# Redesigning a nanobody against a bacterial decarboxylase

The target is 2-oxo-4-hydroxy-4-carboxy-5-ureidoimidazoline decarboxylase from an Acidobacteriota bacterium.

Target sequence: MERVRADAVSADEARALLRSCCGSSRWVDGMMAARPFVTHQGLLEAAQAAFQDFEPADWLEAFRHHPKIGDRDALRAKFADTRHLAAQEQAGVGDASNEMLAALAVENERYHQKFGYIFIVCATGLTAGQMLGMIRARQPNDPATELRTAASEQVKITALRLRGLGE

Starting nanobody, numbered sequentially along the chain: QVQLQESGGGLVQPGGSLRLSCIASGRTSLTTSMGWFRQVPGKERTFVSGIDFILRTTYYVNSVKGRFTISRDRAKNTVYLQMNSLKPEDTAVYYCAAISLLLGKEYWGQGTQVTVSS

Predicted complex (target, then binder):
């Protein structure tokens, strides 16, 4: 059986790998206490258990440790990579992409001002237009509803990152 | 590898009550949430109520708030939907669903008929 990567490294290295999956200290501590995970299923069971006693502050801590990219430059870099691929295929669409990135930056700033944390979405497979639609749809949410939505997205992000550890 | 078995459907008069049960079996340790959807023939399946085990919260579509209550018996791996003050528009096949966000999977039961008529 393939060993779990976080079991095969030092405690310091394991903590760093786990923190890259979810930035909450409570979550990382719970995972370290459950180590060794032995199997990928054991890793996932530990991960779900580690969320069990989360309070709002734990979710907010997790959100802050998404790449130190609460700013527009990091968001532009992410979508520049996507636009780079599209630009290679379609010359002349750069103005539309720039307009969309500018709109997304505006919505991200509005979102952050309203809720106090960055927009959290599991973005695998999403276009910039889909992300723009999603942030606009979530802007009207009350703070409690949006925290729950963002927390659900954090769980999805954590699941994706953990798959890289269980190989 | 989660199997869901609904029960508790039936025929009831307007204003009556029913309690739906959904028993989950198999690999249930990674289930993130469970809930109920309903479907009227010729229409899409729609959300009714759910309970999220991680966030420890319950959700209801507006049309059932105050009349339906979702609850969980953790020891029996069972989720209940208490349906009070039933109306003819609540008539549908009710489906139990379970979601594992960590596995990226969803599971569905076979449904139970609820009919509210005079």
């Amino acid at each position: 059986m393939e060993r779990v990567r976080a079991d095969a490294v030092s405690a310091d290295e394991a903590r760093a790998l786990l923190r890259s999956c979810c930035g909450s200290s409570r979550w990382v501590d719970g995972m370290m206490a459950a180590r060794p995970f032995v199997t990928h299923q054991g890793l996932l069971e530990a991960a779900q258990a580690a969320f069990q006693d989360f309070e709002p502050a734990d979710w907010l801590e997790a959100f802050r440790h998404h790449p130190k990219i609460g700013d527009r430059d990091a968001l532009r870099a992410k979508f520049a990579d996507t636009r780079h691929l599209a630009a290679q295929e379609q010359a002349g669409v750069g103005d539309a992409s720039n307009e969309m990135l500018a709109a997304l930056a505006v919505e991200n700033e509005r979102y952050h001002q309203k809720f106090g944390y960055i927009f959290i979405v599991c973005a695998t497979g999403l276009t910039a237009g889909q992300m723009l639609g999603m942030i606009r749809a979530r802007q009207p949410n009350d703070p409690a509803t949006e925290l729950r939505t963002a927390a659900s997205e954090q769980v999805k992000i954590t699941a994706l990152r953990l798959r890289g550890l269980g190989e | 590898q989660v199997q869901l078995q609904e029960s508790g459907g039936g025929l009831v008069q307007p204003g009556g009550s029913l309690r739906l049960s959904c028993i989950a079996s198999g690999r249930t340790s990674l289930t993130t949430s469970m809930g109920w959807f309903r479907q009227v023939p010729g229409k899409e399946r729609t959300f009714v109520s759910g309970i999220d085990f991680i966030l420890r919260t319950t959700y209801y579509v507006n049309s059932v708030k105050g009349r339906f209550t979702i609850s969980r018996d953790r020891a029996k791996n069972t989720v209940y939907l208490q349906m009070n003050s039933l109306k003819p528009e609540d008539t549908a096949v009710y489906y139990c669903a379970a979601i594992s966000l960590l596995l990226g999977k969803e599971y569905w039961g076979q449904g139970t008929q609820v009919t509210v008529s005079s």

Nothing here is measured in an experiment; all structures and effects on binding are computed.

## 1. L30→F

What would you expect from L30→F in the binder's CDR1? Expect weaker binding. L30 rests against the target's L44 and E45, whereas the mutant cannot be placed reliably on the target. The aromatic ring may fit poorly there, and the starting design remains the baseline.

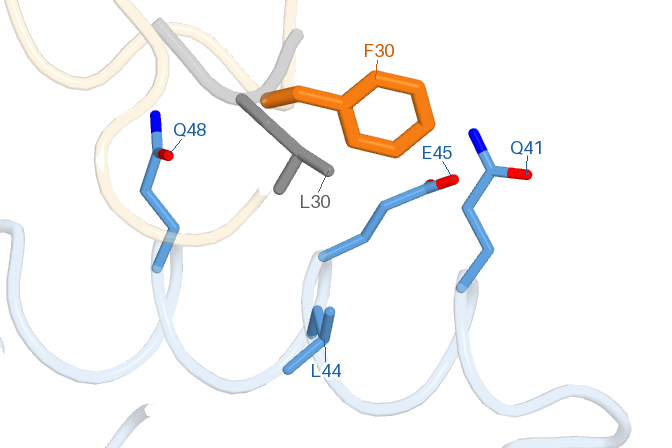
L30→F, with the old side chain in gray, the new one in orange and target residues Q41, L44, E45 and Q48 in blue. Each close-up shows one of several predicted models, with close polar atoms joined by dashes; only those that persist from model to model count as bonds in the text.

## 2. I54→L

If I54→L goes into CDR2, is the complex more or less stable? It is predicted to be more stable, and this mutant becomes the baseline. Isoleucine touches the target's Q48, F51, W59 and V155. Leucine keeps only F51 and V155, but the binder's L101 now reaches target S152, and its L102 reaches target V155. Moving the side chain's branch point may let the whole interface settle better.

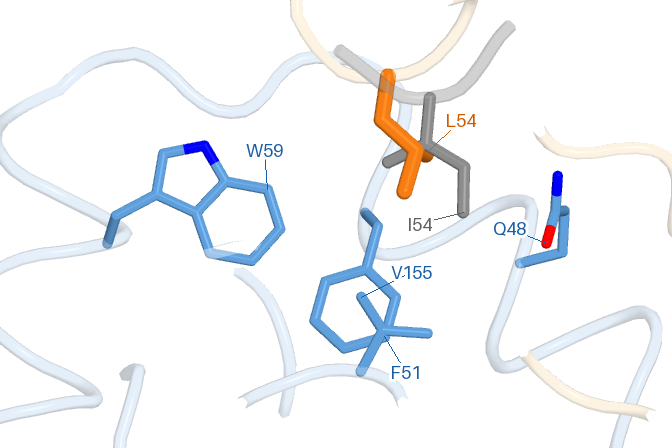
I54→L beside target Q48, F51, W59 and V155.

## 3. L30→I

Suppose L30→I is introduced: what happens to binding? Predicted binding falls sharply. Leucine lies against target L44 and E45, but its isomer yields no dependable complex. Since both are hydrophobic and equal in size, shape probably makes the difference.

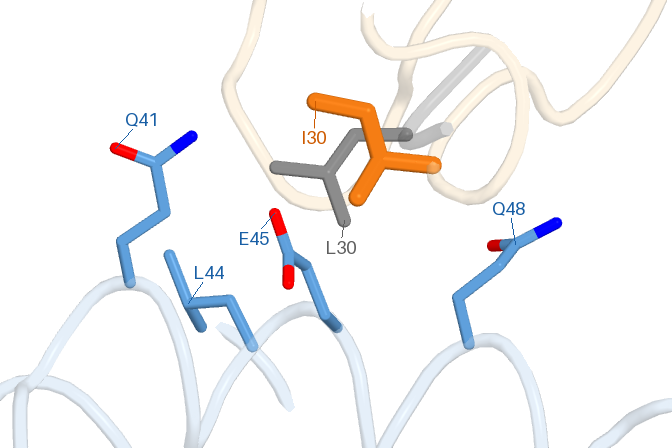
L30→I beside target Q41, L44, E45 and Q48.

## 4. L54→M

Is L54→M positive, negative or neutral for affinity? The prediction is strongly negative. L54 contacts target F51 and V155, while the mutant has no convincing placement. Methionine is also hydrophobic, but its longer, flexible chain may seat less firmly.

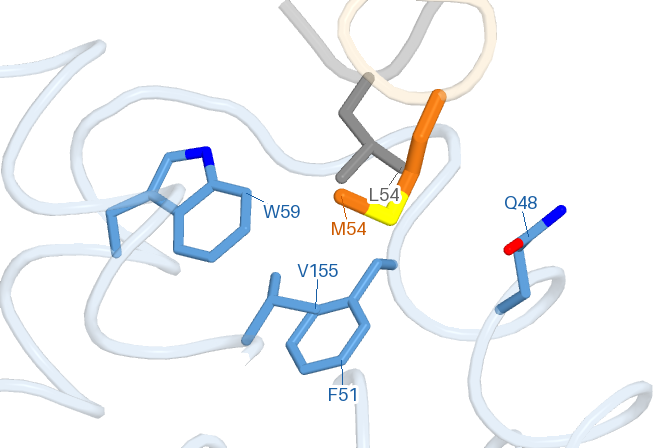
L54→M beside target Q48, F51, W59 and V155.

## 5. T32→Y

Would skipping T32→Y in CDR1 mean missing a better binder? No, modelled binding declines steeply. T32 only grazes target Q48, yet tyrosine leaves the binding mode uncertain. A position with little contact may still lack room for a large ring.

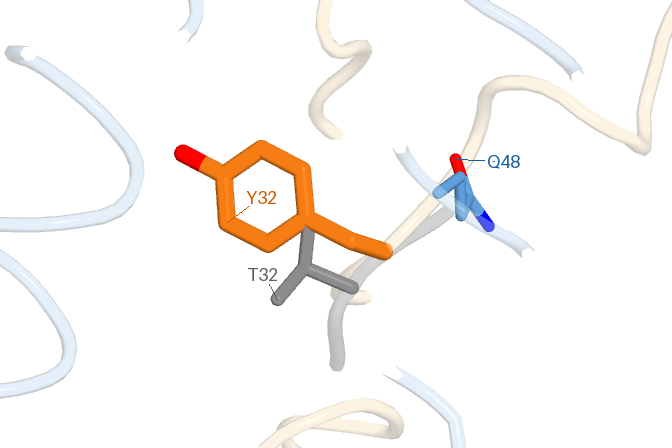
T32→Y beside target Q48.

## 6. L54→F

Is L54→F likely to reinforce the interaction? No, it is predicted to undermine it. The ring keeps leucine's contacts with target F51 and V155 and adds Q48 and W59, but the binder's R56 loses its hydrogen bond to the backbone of the target's F54. The extra bulk may shift the loop, costing more than the added packing returns.

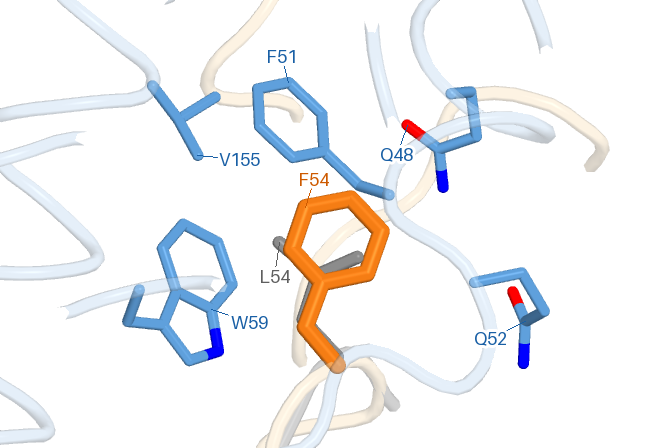
L54→F beside target Q48, F51, Q52, W59 and V155.

## 7. L30→F

What would you expect from L30→F now that the baseline carries L54? Expect much weaker binding. Once more, leucine's fit against target L44 and E45 gives way to an uncertain complex, so the CDR2 mutation does not rescue the ring.

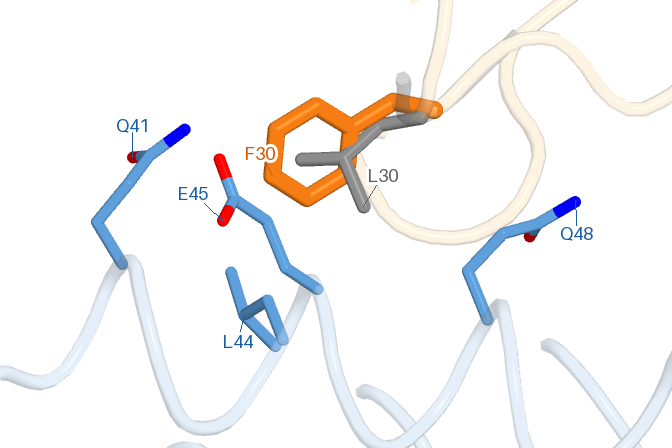
L30→F near target Q41, L44, E45 and Q48.

## 8. L30→R

With L30→R, is the complex more or less stable? It is computed to be far less stable. Arginine might seem a natural partner for target E45, but no trustworthy arrangement emerges. Leucine's packing against target L44 and E45 probably matters more than a possible charge pair.

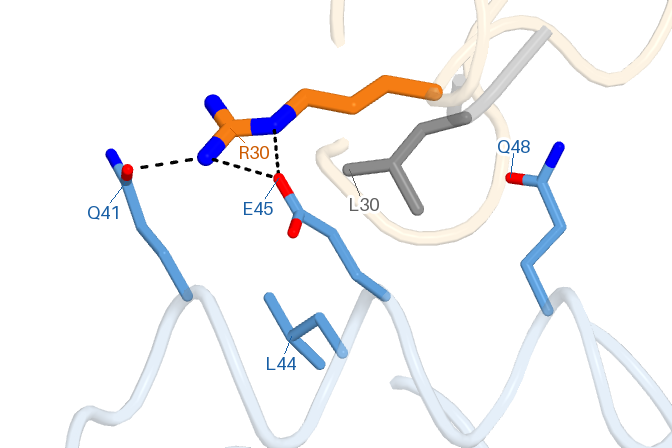
L30→R beside target Q41, L44, E45 and Q48.

## 9. L102→E

What happens to binding when CDR3 receives L102→E? It drops heavily in the prediction. L102 nestles among target A47, Q48, V155 and A159, and the mutant cannot be positioned with confidence. Burying a charge in this largely nonpolar patch is probably costly.

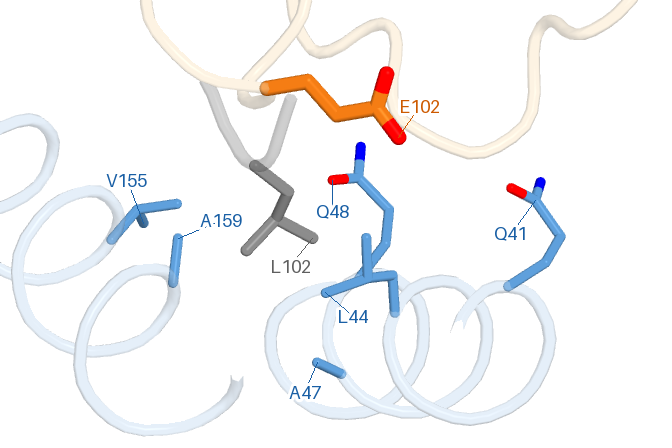
L102→E, overlaid on the baseline's pose, beside target Q41, L44, A47, Q48, V155 and A159.

## 10. L101→T

How would you rate L101→T in CDR3 for affinity? It is predicted to be roughly neutral, so the baseline keeps leucine. Threonine loses target S152 but holds V155 and K156, while the binder's L102 gains target L44. These changes may offset each other.

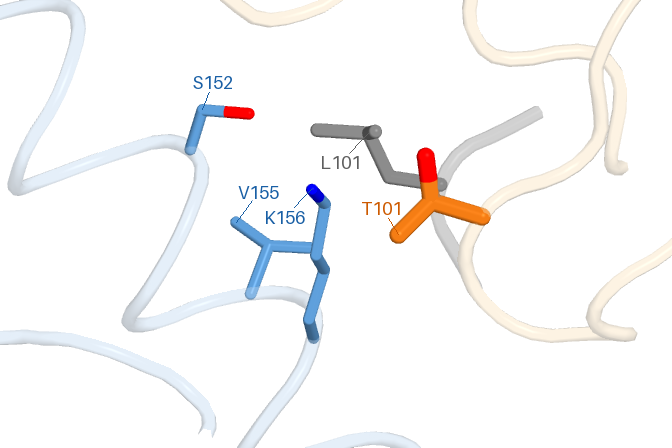
L101→T beside target S152, V155 and K156.

## 11. F53→H

Would leaving out F53→H in CDR2 sacrifice a better binder? No, computed binding is about the same, and the mutation is not kept. F53 only brushes target Q52. The mutant makes a backbone hydrogen bond with that residue, and its R27 gains contact with target Q41, without any evident net benefit.

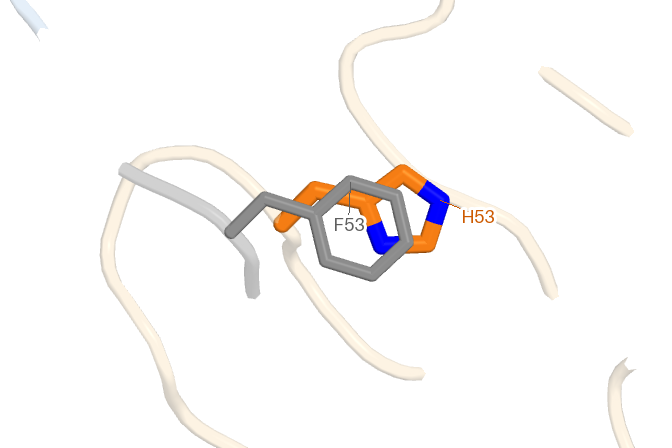
F53→H, with no target residue close enough to be drawn.

## 12. R56→E

Does R56→E in CDR2 reinforce the interaction? No, it is predicted to weaken it severely. R56 donates a hydrogen bond to the backbone of target F54 and forms a salt bridge with target E55. Glutamate can do neither and would probably repel E55, which may be why the mutant lacks a reliable placement.

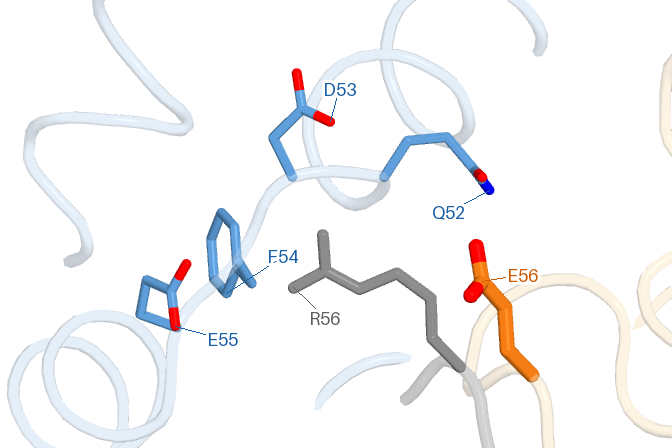
R56→E beside target Q52, D53, F54 and E55.

## 13. L101→Q

What should you expect from L101→Q? Expect far weaker binding. L101 lies along target S152, V155 and K156, while glutamine gives no credible complex. Threonine is tolerated here, so polarity alone is an unlikely cause; the trouble may be a polar group on a longer chain.

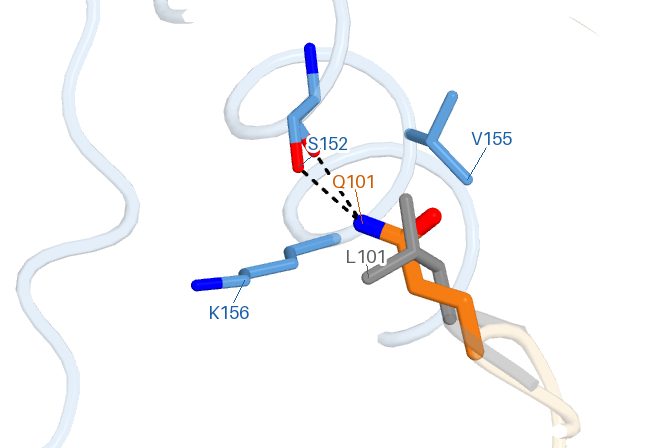
L101→Q beside target S152, V155 and K156.

## 14. L103→R

Does L103→R in CDR3 make the complex more or less stable? The modelled complex is much less stable, and its geometry is uncertain. L103 makes only glancing contact with target L44, so its contacts do not explain a loss this large.

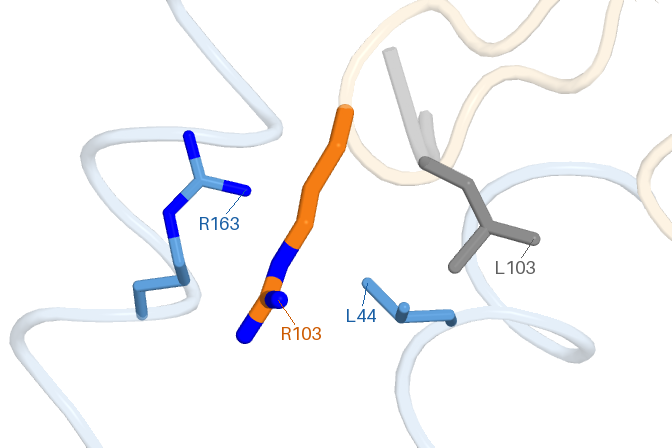
L103→R, overlaid on the baseline's pose, beside target L44 and R163.

## 15. R56→N

If R56→N is introduced, what happens to binding? Predicted binding decreases. Asparagine makes a hydrogen bond to target D53 but gives up arginine's links to the target's F54 backbone and E55. A short, neutral side chain apparently cannot replace arginine's reach and charge.

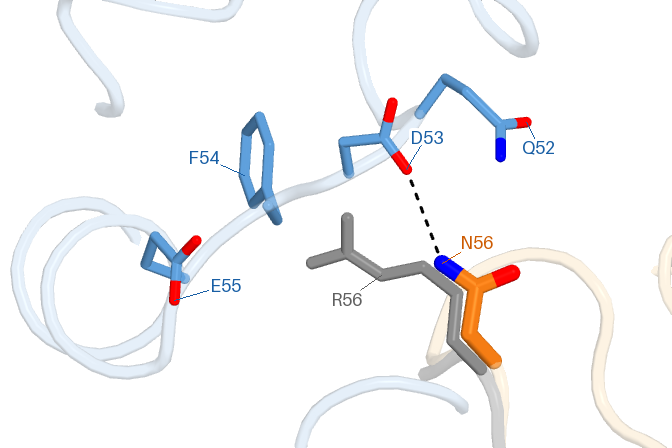
R56→N beside target Q52, D53, F54 and E55.

## 16. T57→D

Is T57→D in CDR2 positive, negative or neutral for affinity? The prediction is positive, and the mutation joins I54→L in the baseline. Threonine simply rests against target R148, whereas aspartate forms a salt bridge with it. This may anchor the loop, since the binder's L54 gains target W59, its L55 gains target L147, and its R56 adds a hydrogen bond to the backbone of target Q52.

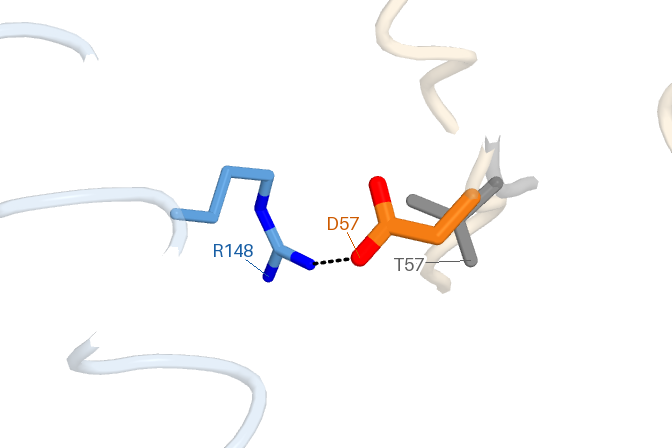
T57→D beside target R148.

## 17. D52→N

Would dropping D52→N in CDR2 mean missing a better binder? Yes, it is predicted to bind better and becomes the baseline. Both side chains lie against target R148, so the contacts do not explain the gain. With the binder's D57 already paired to that arginine, a second negative charge nearby may be unfavorable.

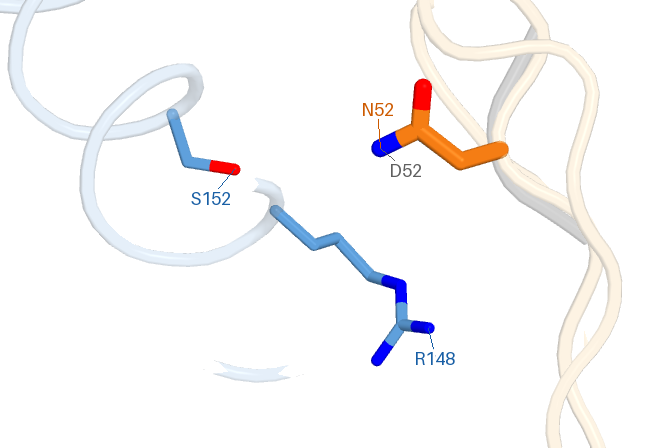
D52→N beside target R148 and S152.

## 18. L54→Q

Is the interaction likely to be reinforced by L54→Q? No, modelled binding is far weaker. In this baseline L54 meets target F51, Q52 and W59, while the mutant has no dependable placement. A flexible, polar side chain probably suits this aromatic patch poorly.

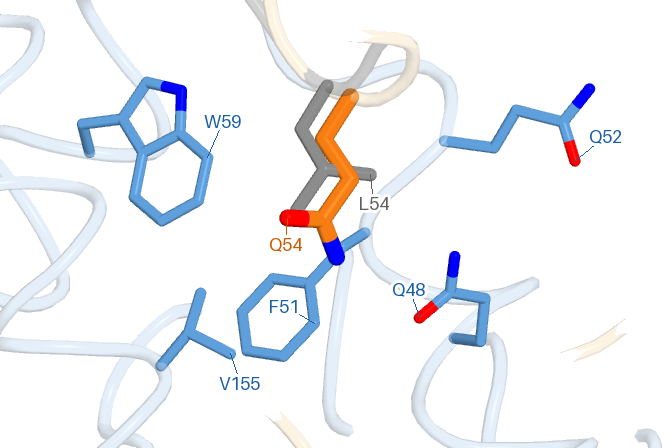
L54→Q beside target Q48, F51, Q52, W59 and V155.

## What the target wants

The best design carries D52→N/I54→L/T57→D. It is predicted to bind far better than the start, with moderate confidence in the modelled interface.

Final sequence: QVQLQESGGGLVQPGGSLRLSCIASGRTSLTTSMGWFRQVPGKERTFVSGINFLLRDTYYVNSVKGRFTISRDRAKNTVYLQMNSLKPEDTAVYYCAAISLLLGKEYWGQGTQVTVSS

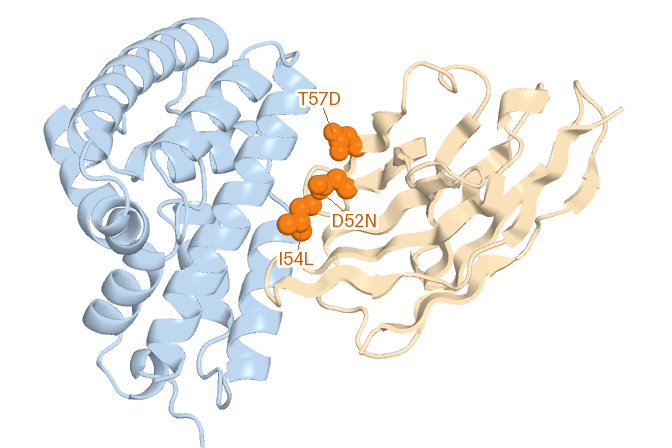
The final complex, with the target in pale blue, the binder in pale orange and the side chains of D52→N/I54→L/T57→D as orange spheres.

The predictions favor binder leucines against the target's helices: L30 on L44 and E45, L54 on F51 and W59, and L102 among A47, V155 and A159. Binder position 101, beside target V155 and K156, accepts leucine or threonine. The binder's R27, T31, L55 and Y59 also make contacts, but their preferences are untested.

Around this packing, the predictions favor complementary charges, with binder R56 facing target E55 and binder D57 facing target R148. Once D57 is present, they prefer neutral asparagine to aspartate at binder position 52.

They disfavor every tested alternative to leucine at binder positions 30 and 54, even hydrophobic ones, along with tyrosine at 32, glutamate or asparagine at 56, glutamine at 101, glutamate at 102 and arginine at 103.